# Reading the Interface of a Minibinder Against an Insect Sulfhydryl Oxidase

A proline stood out at this site, on a loop beside a largely hydrophobic helical surface. It belonged to the target, a sulfhydryl oxidase from Neoptera, or possibly one domain of that enzyme.

Target sequence: MEHNCPLNRVQLGYHTWNLLHTMVANYPDEPSPQKQEDIYQFFKLLARLYPCQACGRDFSHLLTQRPPVTNSQNTLSEWLCSIHNDVNQKIGKSIFDCNRVNERWRDGWNDGSCDQI

Starting binder, 63 residues: QEDEFSYFFNEKYYQAARDFFKAMLQMRIAQGELSEEDREAFREMFDALFGDNDELYDEIISQ

Folding the sequences together gives this model.
């Protein structure tokens, strides 16, 4: 195994989902029109620039079929969660309960286990 | 308390952004030369999240 190897696709995927969910957790409850446009542009540029061209083309197609729901933090976070589940289903991973997306990424689990931070 | 919580939340977001943008740049550079258009697109992608924040952008690209 070589030292200082480039990051692999699994590591990039992890960082990508981590940013996306944290980003939409931080999205306003009542976003301005400019904020809605900015977040839409972010997803389009992500699809274009993602190092896996096939992944980027698939994501670009998905954005056309199921555009982000940008009118609130709740709708955008639920949209992203559903997209993440579509990817997980295709690769054989478990489905996340999107009713709990804000517990995972914004508020912490309802049992208080994250309160120590 | 609320100001401290808001400050802590923002730091997690900035760390996630640093990790993501560094990983994206690293892999694109490993694949070959970034075109001028792609470099501009990376900046636009950053600006869509953070606006014109040269200090944070310079921090990310200097790594």
């Amino acid at each position: 195994m070589e030292h200082n190897c480039p990051l692999n696709r699994v590591q990039l995927g992890y960082h990508t989902w981590n940013l996306l969910h944290t980003m939409v957790a931080n999205y306003p409850d009542e976003p301005s029109p400019q904020k809605q446009e900015d977040i839409y542009q972010f997803f389009k540029l992500l699809a274009r620039l993602y190092p896996c061209q096939a992944c980027g083309r698939d994501f670009s197609h998905l954005l056309t079929q199921r555009p982000p729901v940008t009118n609130s933090q709740n709708t955008l976070s639920e949209w992203l969660c559903s997209i993440h589940n579509d990817v997980n289903q295709k690769i054989g991973k478990s489905i996340f309960d999107c009713n709990r997306v804000n517990e995972r990424w914004r508020d912490g689990w309802n049992d208080g286990s994250c309160d120590q931070i | 308390q609320e100001d401290e919580f808001s400050y802590f939340f923002n730091e997690k977001y900035y760390q996630a952004a640093r990790d993501f943008f560094k990983a994206m740049l690293q892999m694109r550079i490993a694949q070959g030369e970034l075109s001028e258009e792609d470099r501009e697109a990376f900046r636009e992608m950053f600006d869509a999240l953070f606006g014109d924040n040269d200090e944070l952008y310079d921090e990310i690209i200097s790594q």

All structures and effects described here were computed, and none was confirmed by experiment.

The binder's first helix ran from target N26 across L19 and L12 to the proline, P51. Its second lay against target F42, L45 and L49. Each mutant was made from the best design so far, the incumbent, and compared with it.

## A to V at position 23, E to R at position 33

Binder A23 only grazed target L7, L12 and H15, and binder E33, in a loop, had no lasting contact. The predicted verdict was an improved binder, and both substitutions were carried forward.

V23 packed against all three target residues, while R33 hydrogen-bonded to the backbone of target P51 and lay against Q53. Valine's extra methyl groups probably filled a gap, and arginine could donate a hydrogen bond where glutamate could not. Their separate contributions were unknown.

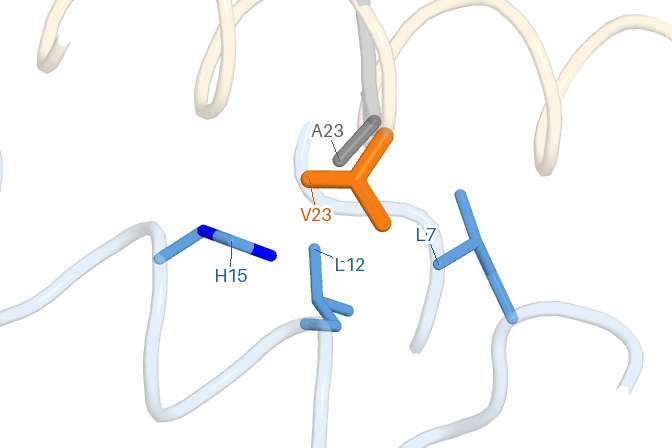
A to V at binder position 23 beside target L7, L12 and H15, with the old side chain gray, the new one orange and target residues blue. Only one of the repeated predictions is pictured each time, with dashes for its possible hydrogen bonds; some don't hold up in repeat predictions, and the text doesn't count them.

## V to A at position 23, R to E at position 33, L to F at position 49

Two substitutions undid the previous pair, and the third replaced binder L49, which touched target L19, M23 and F42. Predicted binding deteriorated sharply against the incumbent.

No reliable complex emerged. Only binder F49 distinguished this mutant from the starting design, suggesting that a rigid ring fitted poorly in leucine's place.

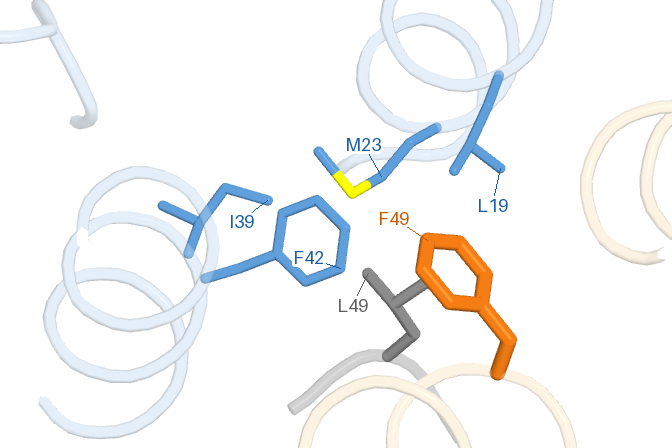
L to F at binder position 49, with target L19, M23, I39 and F42.

## F to L at position 20, V to T at position 23, M to Q at position 27

Binder F20 touched target T16, L19, F42 and L46; V23 met target L7, L12 and H15; and M27 met target L12 and P51. The verdict was greatly reduced predicted binding.

The mutant could not be placed with confidence. Shrinking one hydrophobic side chain and making two others polar probably weakened the interface's center.

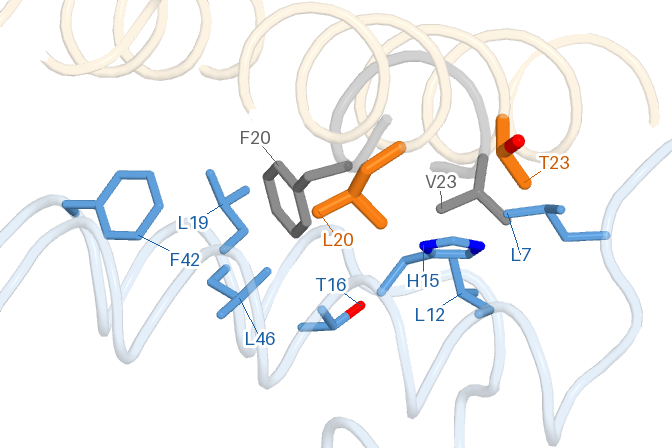
F to L at binder position 20 and V to T at 23, with target L7, L12, H15, T16, L19, F42 and L46.

## Q to R at position 26, Q to A at position 31

Binder Q26 brushed target L7, while binder Q31 packed against target P51 and hydrogen-bonded to its backbone. The outcome for modelled engagement was a large loss.

The binding arrangement became uncertain. Alanine lacked glutamine's hydrogen-bonding amide, a plausible cost, although R26 may also have contributed.

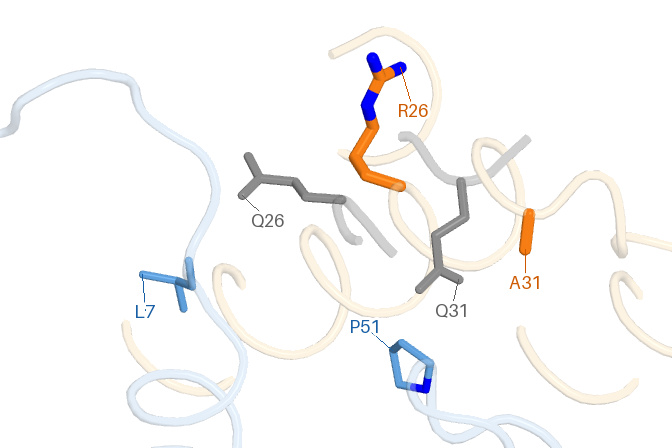
Q to R at binder position 26 and Q to A at 31, with target L7 and P51.

## D to Y at position 19, A to E at position 41, F to H at position 42

Binder D19 touched target H15, and binder A41 and F42 both touched target L49. The prediction was a severely impaired binder.

No dependable pose was found. Putting charged and polar groups against a leucine may have been costly, but the tyrosine's effect could not be separated.

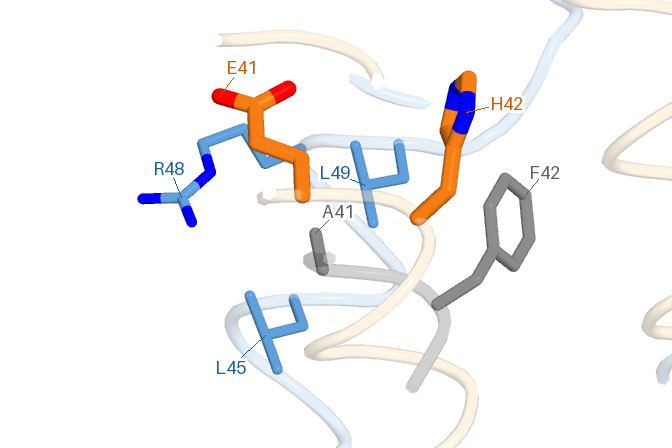
A to E at binder position 41 and F to H at 42, with target L45, R48 and L49.

## Q to I at position 26, R to I at position 33, A to H at position 48

Binder Q26 skimmed target L7, R33 engaged target P51 and Q53, and A48 sat against target D38 and F42. Computed binding fell far below the incumbent's.

Neither isoleucine held a contact. Binder H48 kept alanine's partners, but binder A16 lost target L19 and binder L49 lost target M23. The missing hydrogen bond and a bulkier residue at 48 could both have unsettled the fit.

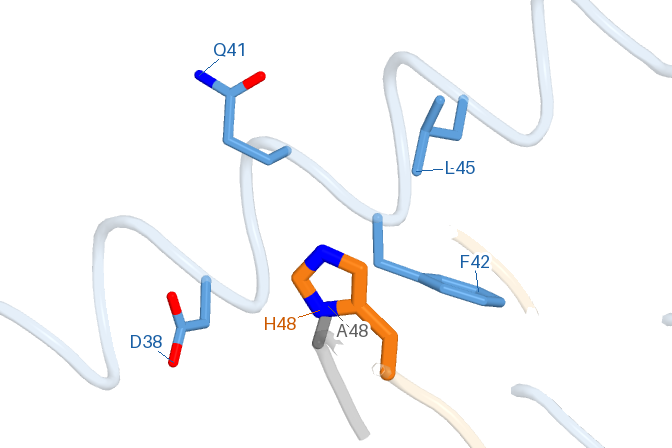
A to H at binder position 48, with target D38, Q41, F42 and L45.

## R to L at position 28, R to H at position 33

Binder R28 and R33 hydrogen-bonded to the backbone of target L49 and P51, respectively. The modelled verdict was reduced binding.

Binder L28 still packed against target P51, H33 made no stable contact, and both hydrogen bonds disappeared. Exposed backbone carbonyls probably favored long donors: leucine's side chain offered no donor, and histidine had less reach.

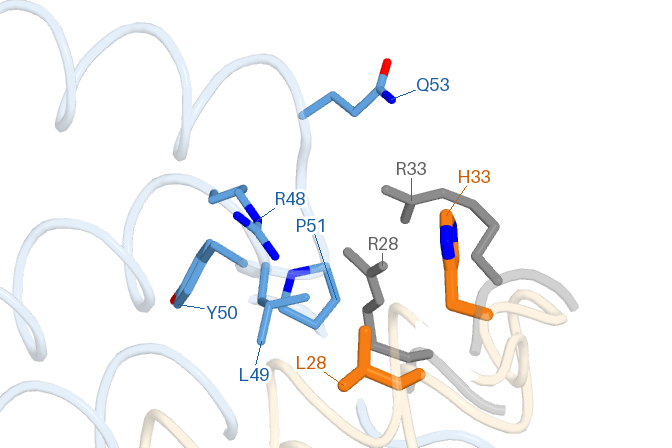
R to L at binder position 28 and R to H at 33, with target R48, L49, Y50, P51 and Q53.

## F to L at position 8, F to H at position 42

Binder F8 had no regular target partner, and binder F42 rested on target L49. Predicted engagement suffered a heavy loss.

Binder L8 just reached target M23, H42 scarcely met target L49, and binder M24 lost target L12 and Y50. Both mutants with H42 had fared badly, hinting that this position preferred a nonpolar side chain, though neither isolated it.

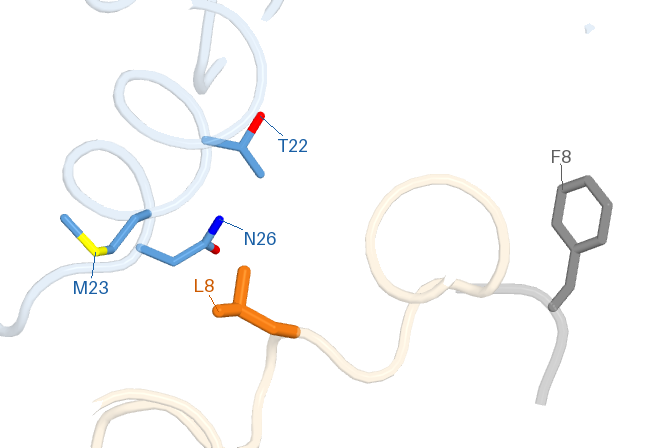
F to L at binder position 8, the old binder overlaid on the new pose, with target T22, M23 and N26.

## V to A at position 23, R to A at position 28

Binder V23 contacted target L7, L12 and H15, while binder R28 packed against target L49 and P51 and bonded to the former's backbone. The computed verdict was a much poorer binder.

A23 retained only target L7, and A28 hardly reached target P51. The truncations apparently removed hydrophobic packing and a polar anchor together.

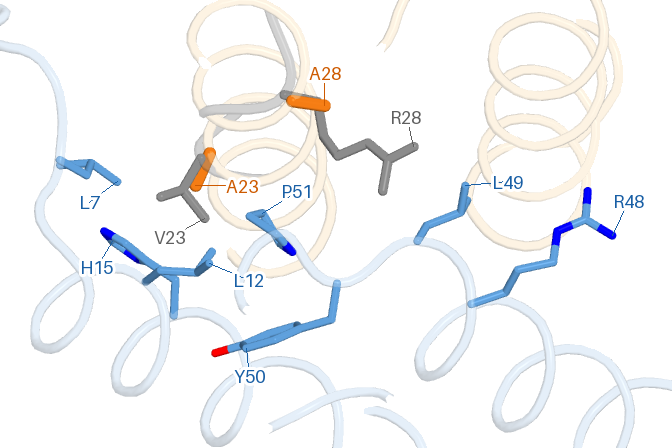
V to A at binder position 23 and R to A at 28, with target L7, L12, H15, R48, L49, Y50 and P51.

## E to I at position 2, M to F at position 24, A to L at position 41

Binder E2 had no persistent contact, M24 touched target L12, L46, L49, Y50 and P51, and A41 touched only target L49. Predicted binding improved over the incumbent, and all three substitutions were carried forward.

Binder I2 remained unengaged. F24 kept target L49, Y50 and P51, and binder L41 spread across target L45, R48 and L49. An aromatic ring beside proline and a leucine covering more nonpolar surface were both plausible gains, but neither was tested alone.

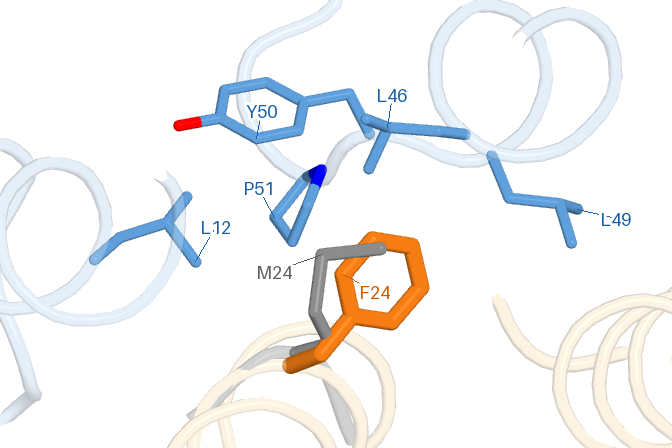
M to F at binder position 24, with target L12, L46, L49, Y50 and P51.

## Q to R at position 26, F to L at position 42, I to L at position 60

In the new incumbent, binder Q26 and I60 made no steady contact, and binder F42 only brushed target L49. The verdict was weaker predicted binding.

The replacements behaved similarly. Elsewhere, however, binder R33 lost target P51 and Q53, and binder D3 approached the like-charged target D38. These shifts may have mattered, but local contacts did not explain them.

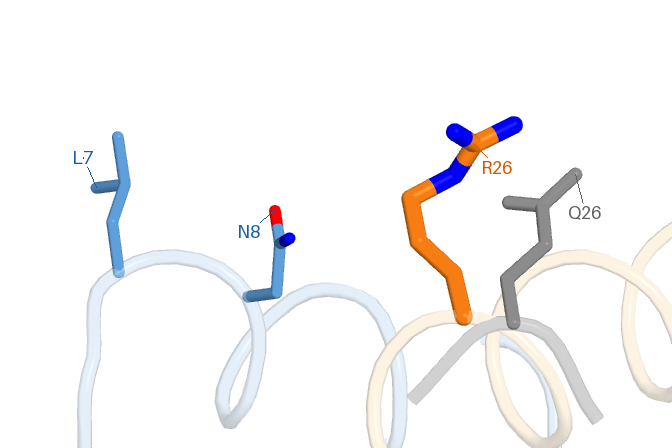
Q to R at binder position 26, with target L7 and N8.

## D to K at position 3, M to A at position 27

Binder D3 had no settled partner, while binder M27 packed against target L7, L12 and P51. The result for computed engagement was a large loss.

Binder K3 touched target Q34 and made a backbone hydrogen bond with target D38. A27 kept only target P51, and binder R28 and R33 lost their hydrogen bonds. New contacts at the binder's N-terminus apparently failed to offset losses around the proline.

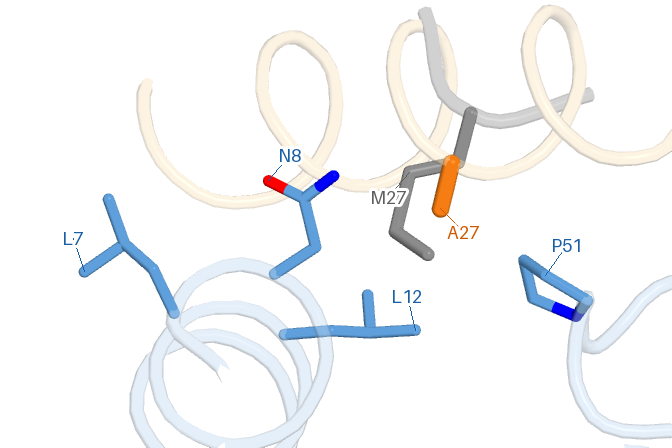
M to A at binder position 27, with target L7, N8, L12 and P51.

## D to K at position 3, S to I at position 6

Neither binder D3 nor S6 consistently touched the target. The predicted verdict was a greatly impaired binder.

Binder I6 made no stable contact, K3 again engaged target Q34 and D38, and the same two arginine hydrogen bonds vanished. Since binder M27 was intact this time, the shared lysine became the likelier cause of the shift, perhaps by pulling the binder out of position.

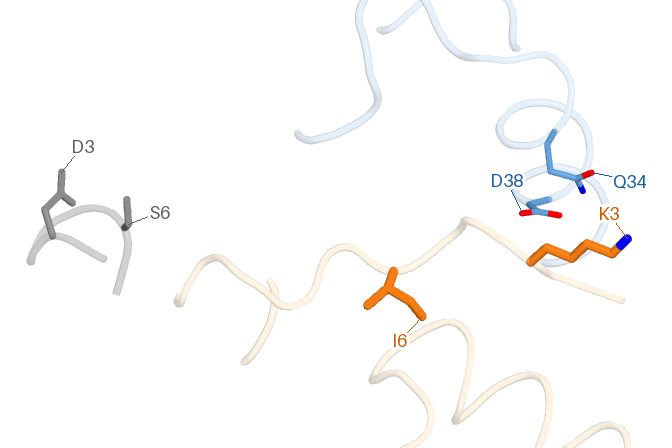
D to K at binder position 3 and S to I at 6, the old binder overlaid on the new pose, with target Q34 and D38.

## N to S at position 10, D to H at position 19, R to V at position 28

Binder N10 grazed target N26, D19 touched target H15, and R28 held the backbone of target L49 and packed against P51. Modelled binding dropped steeply from the incumbent's.

No trustworthy complex formed. Valine, like leucine and alanine before it, could not supply arginine's hydrogen bond, although the other substitutions might also have hurt.

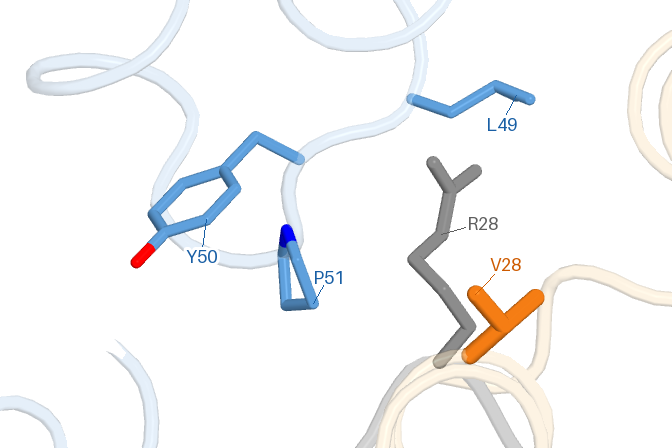
R to V at binder position 28, with target L49, Y50 and P51.

## F to G at position 9, Y to E at position 13, F to H at position 46

Binder F9 lightly touched target N26 and R106, Y13 packed against target L19, T22, M23 and N26, and F46 had no steady contact. The verdict was far weaker predicted binding.

The pose was unresolved. Glutamate probably suited tyrosine's partly hydrophobic seat poorly, and glycine may have loosened the helix.

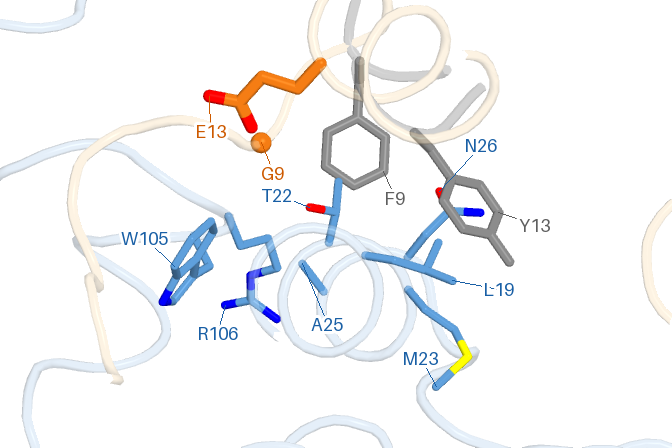
Y to E at binder position 13 and F to G at 9, overlaid on the earlier pose, with target L19, T22, M23, A25, N26, W105 and R106.

## F to N at position 9, F to L at position 20, E to V at position 37

Binder F9 skimmed target N26 and R106, F20 contacted target H15, T16, L19 and L46, and E37 formed a salt bridge with target R48. The outcome for predicted engagement was a major loss.

Again there was no reliable placement. This second mutant with L20 suggested that the ring mattered, but valine also removed the charge needed for the salt bridge.

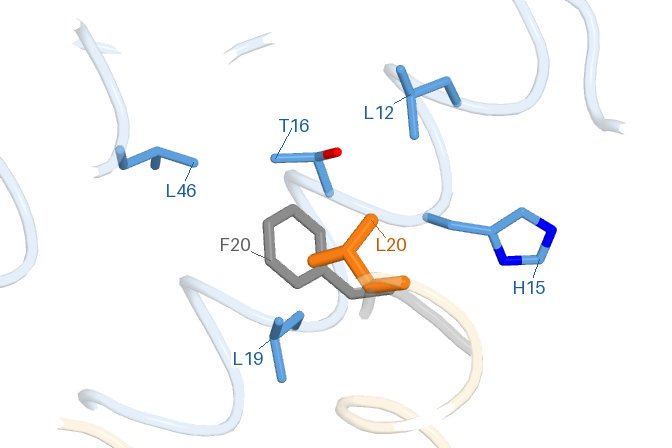
F to L at binder position 20, with target L12, H15, T16, L19 and L46.

## What this target wanted from a binder

The best design carried I2, V23, F24, R33 and L41. It was predicted to bind better than the start, with a confidently modelled interface.

Final binder: QIDEFSYFFNEKYYQAARDFFKVFLQMRIAQGRLSEEDRELFREMFDALFGDNDELYDEIISQ

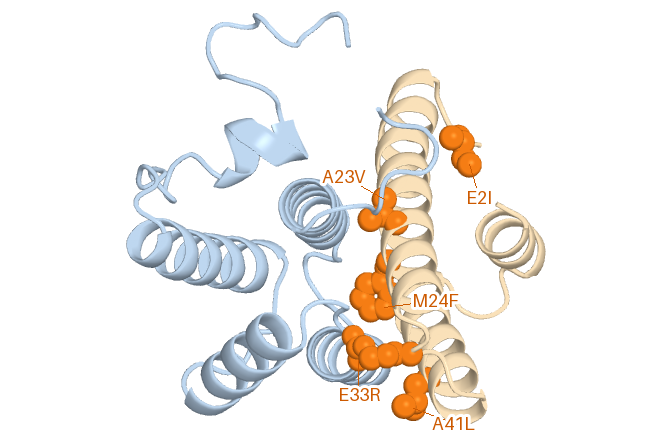
The final complex, target pale blue and binder pale orange, with side chains that differ from the start as orange spheres.

The predictions favored a hydrophobic center: aromatic binder Y13 and F20 around target L19, V23 and M27 against target L7 and L12, and F24 beside target P51. On the second helix, binder L41, M45 and L49 covered the patch formed by target F42, L45 and L49. At the edge, they favored long donors at binder positions 28, 31 and 33 for the backbone of target L49 and P51, with an acidic residue near target R48.

They disfavored smaller or more polar residues in the center, loss of those donors, phenylalanine at binder position 49 and lysine at binder position 3. Because substitutions came in groups, these preferences remained inferences.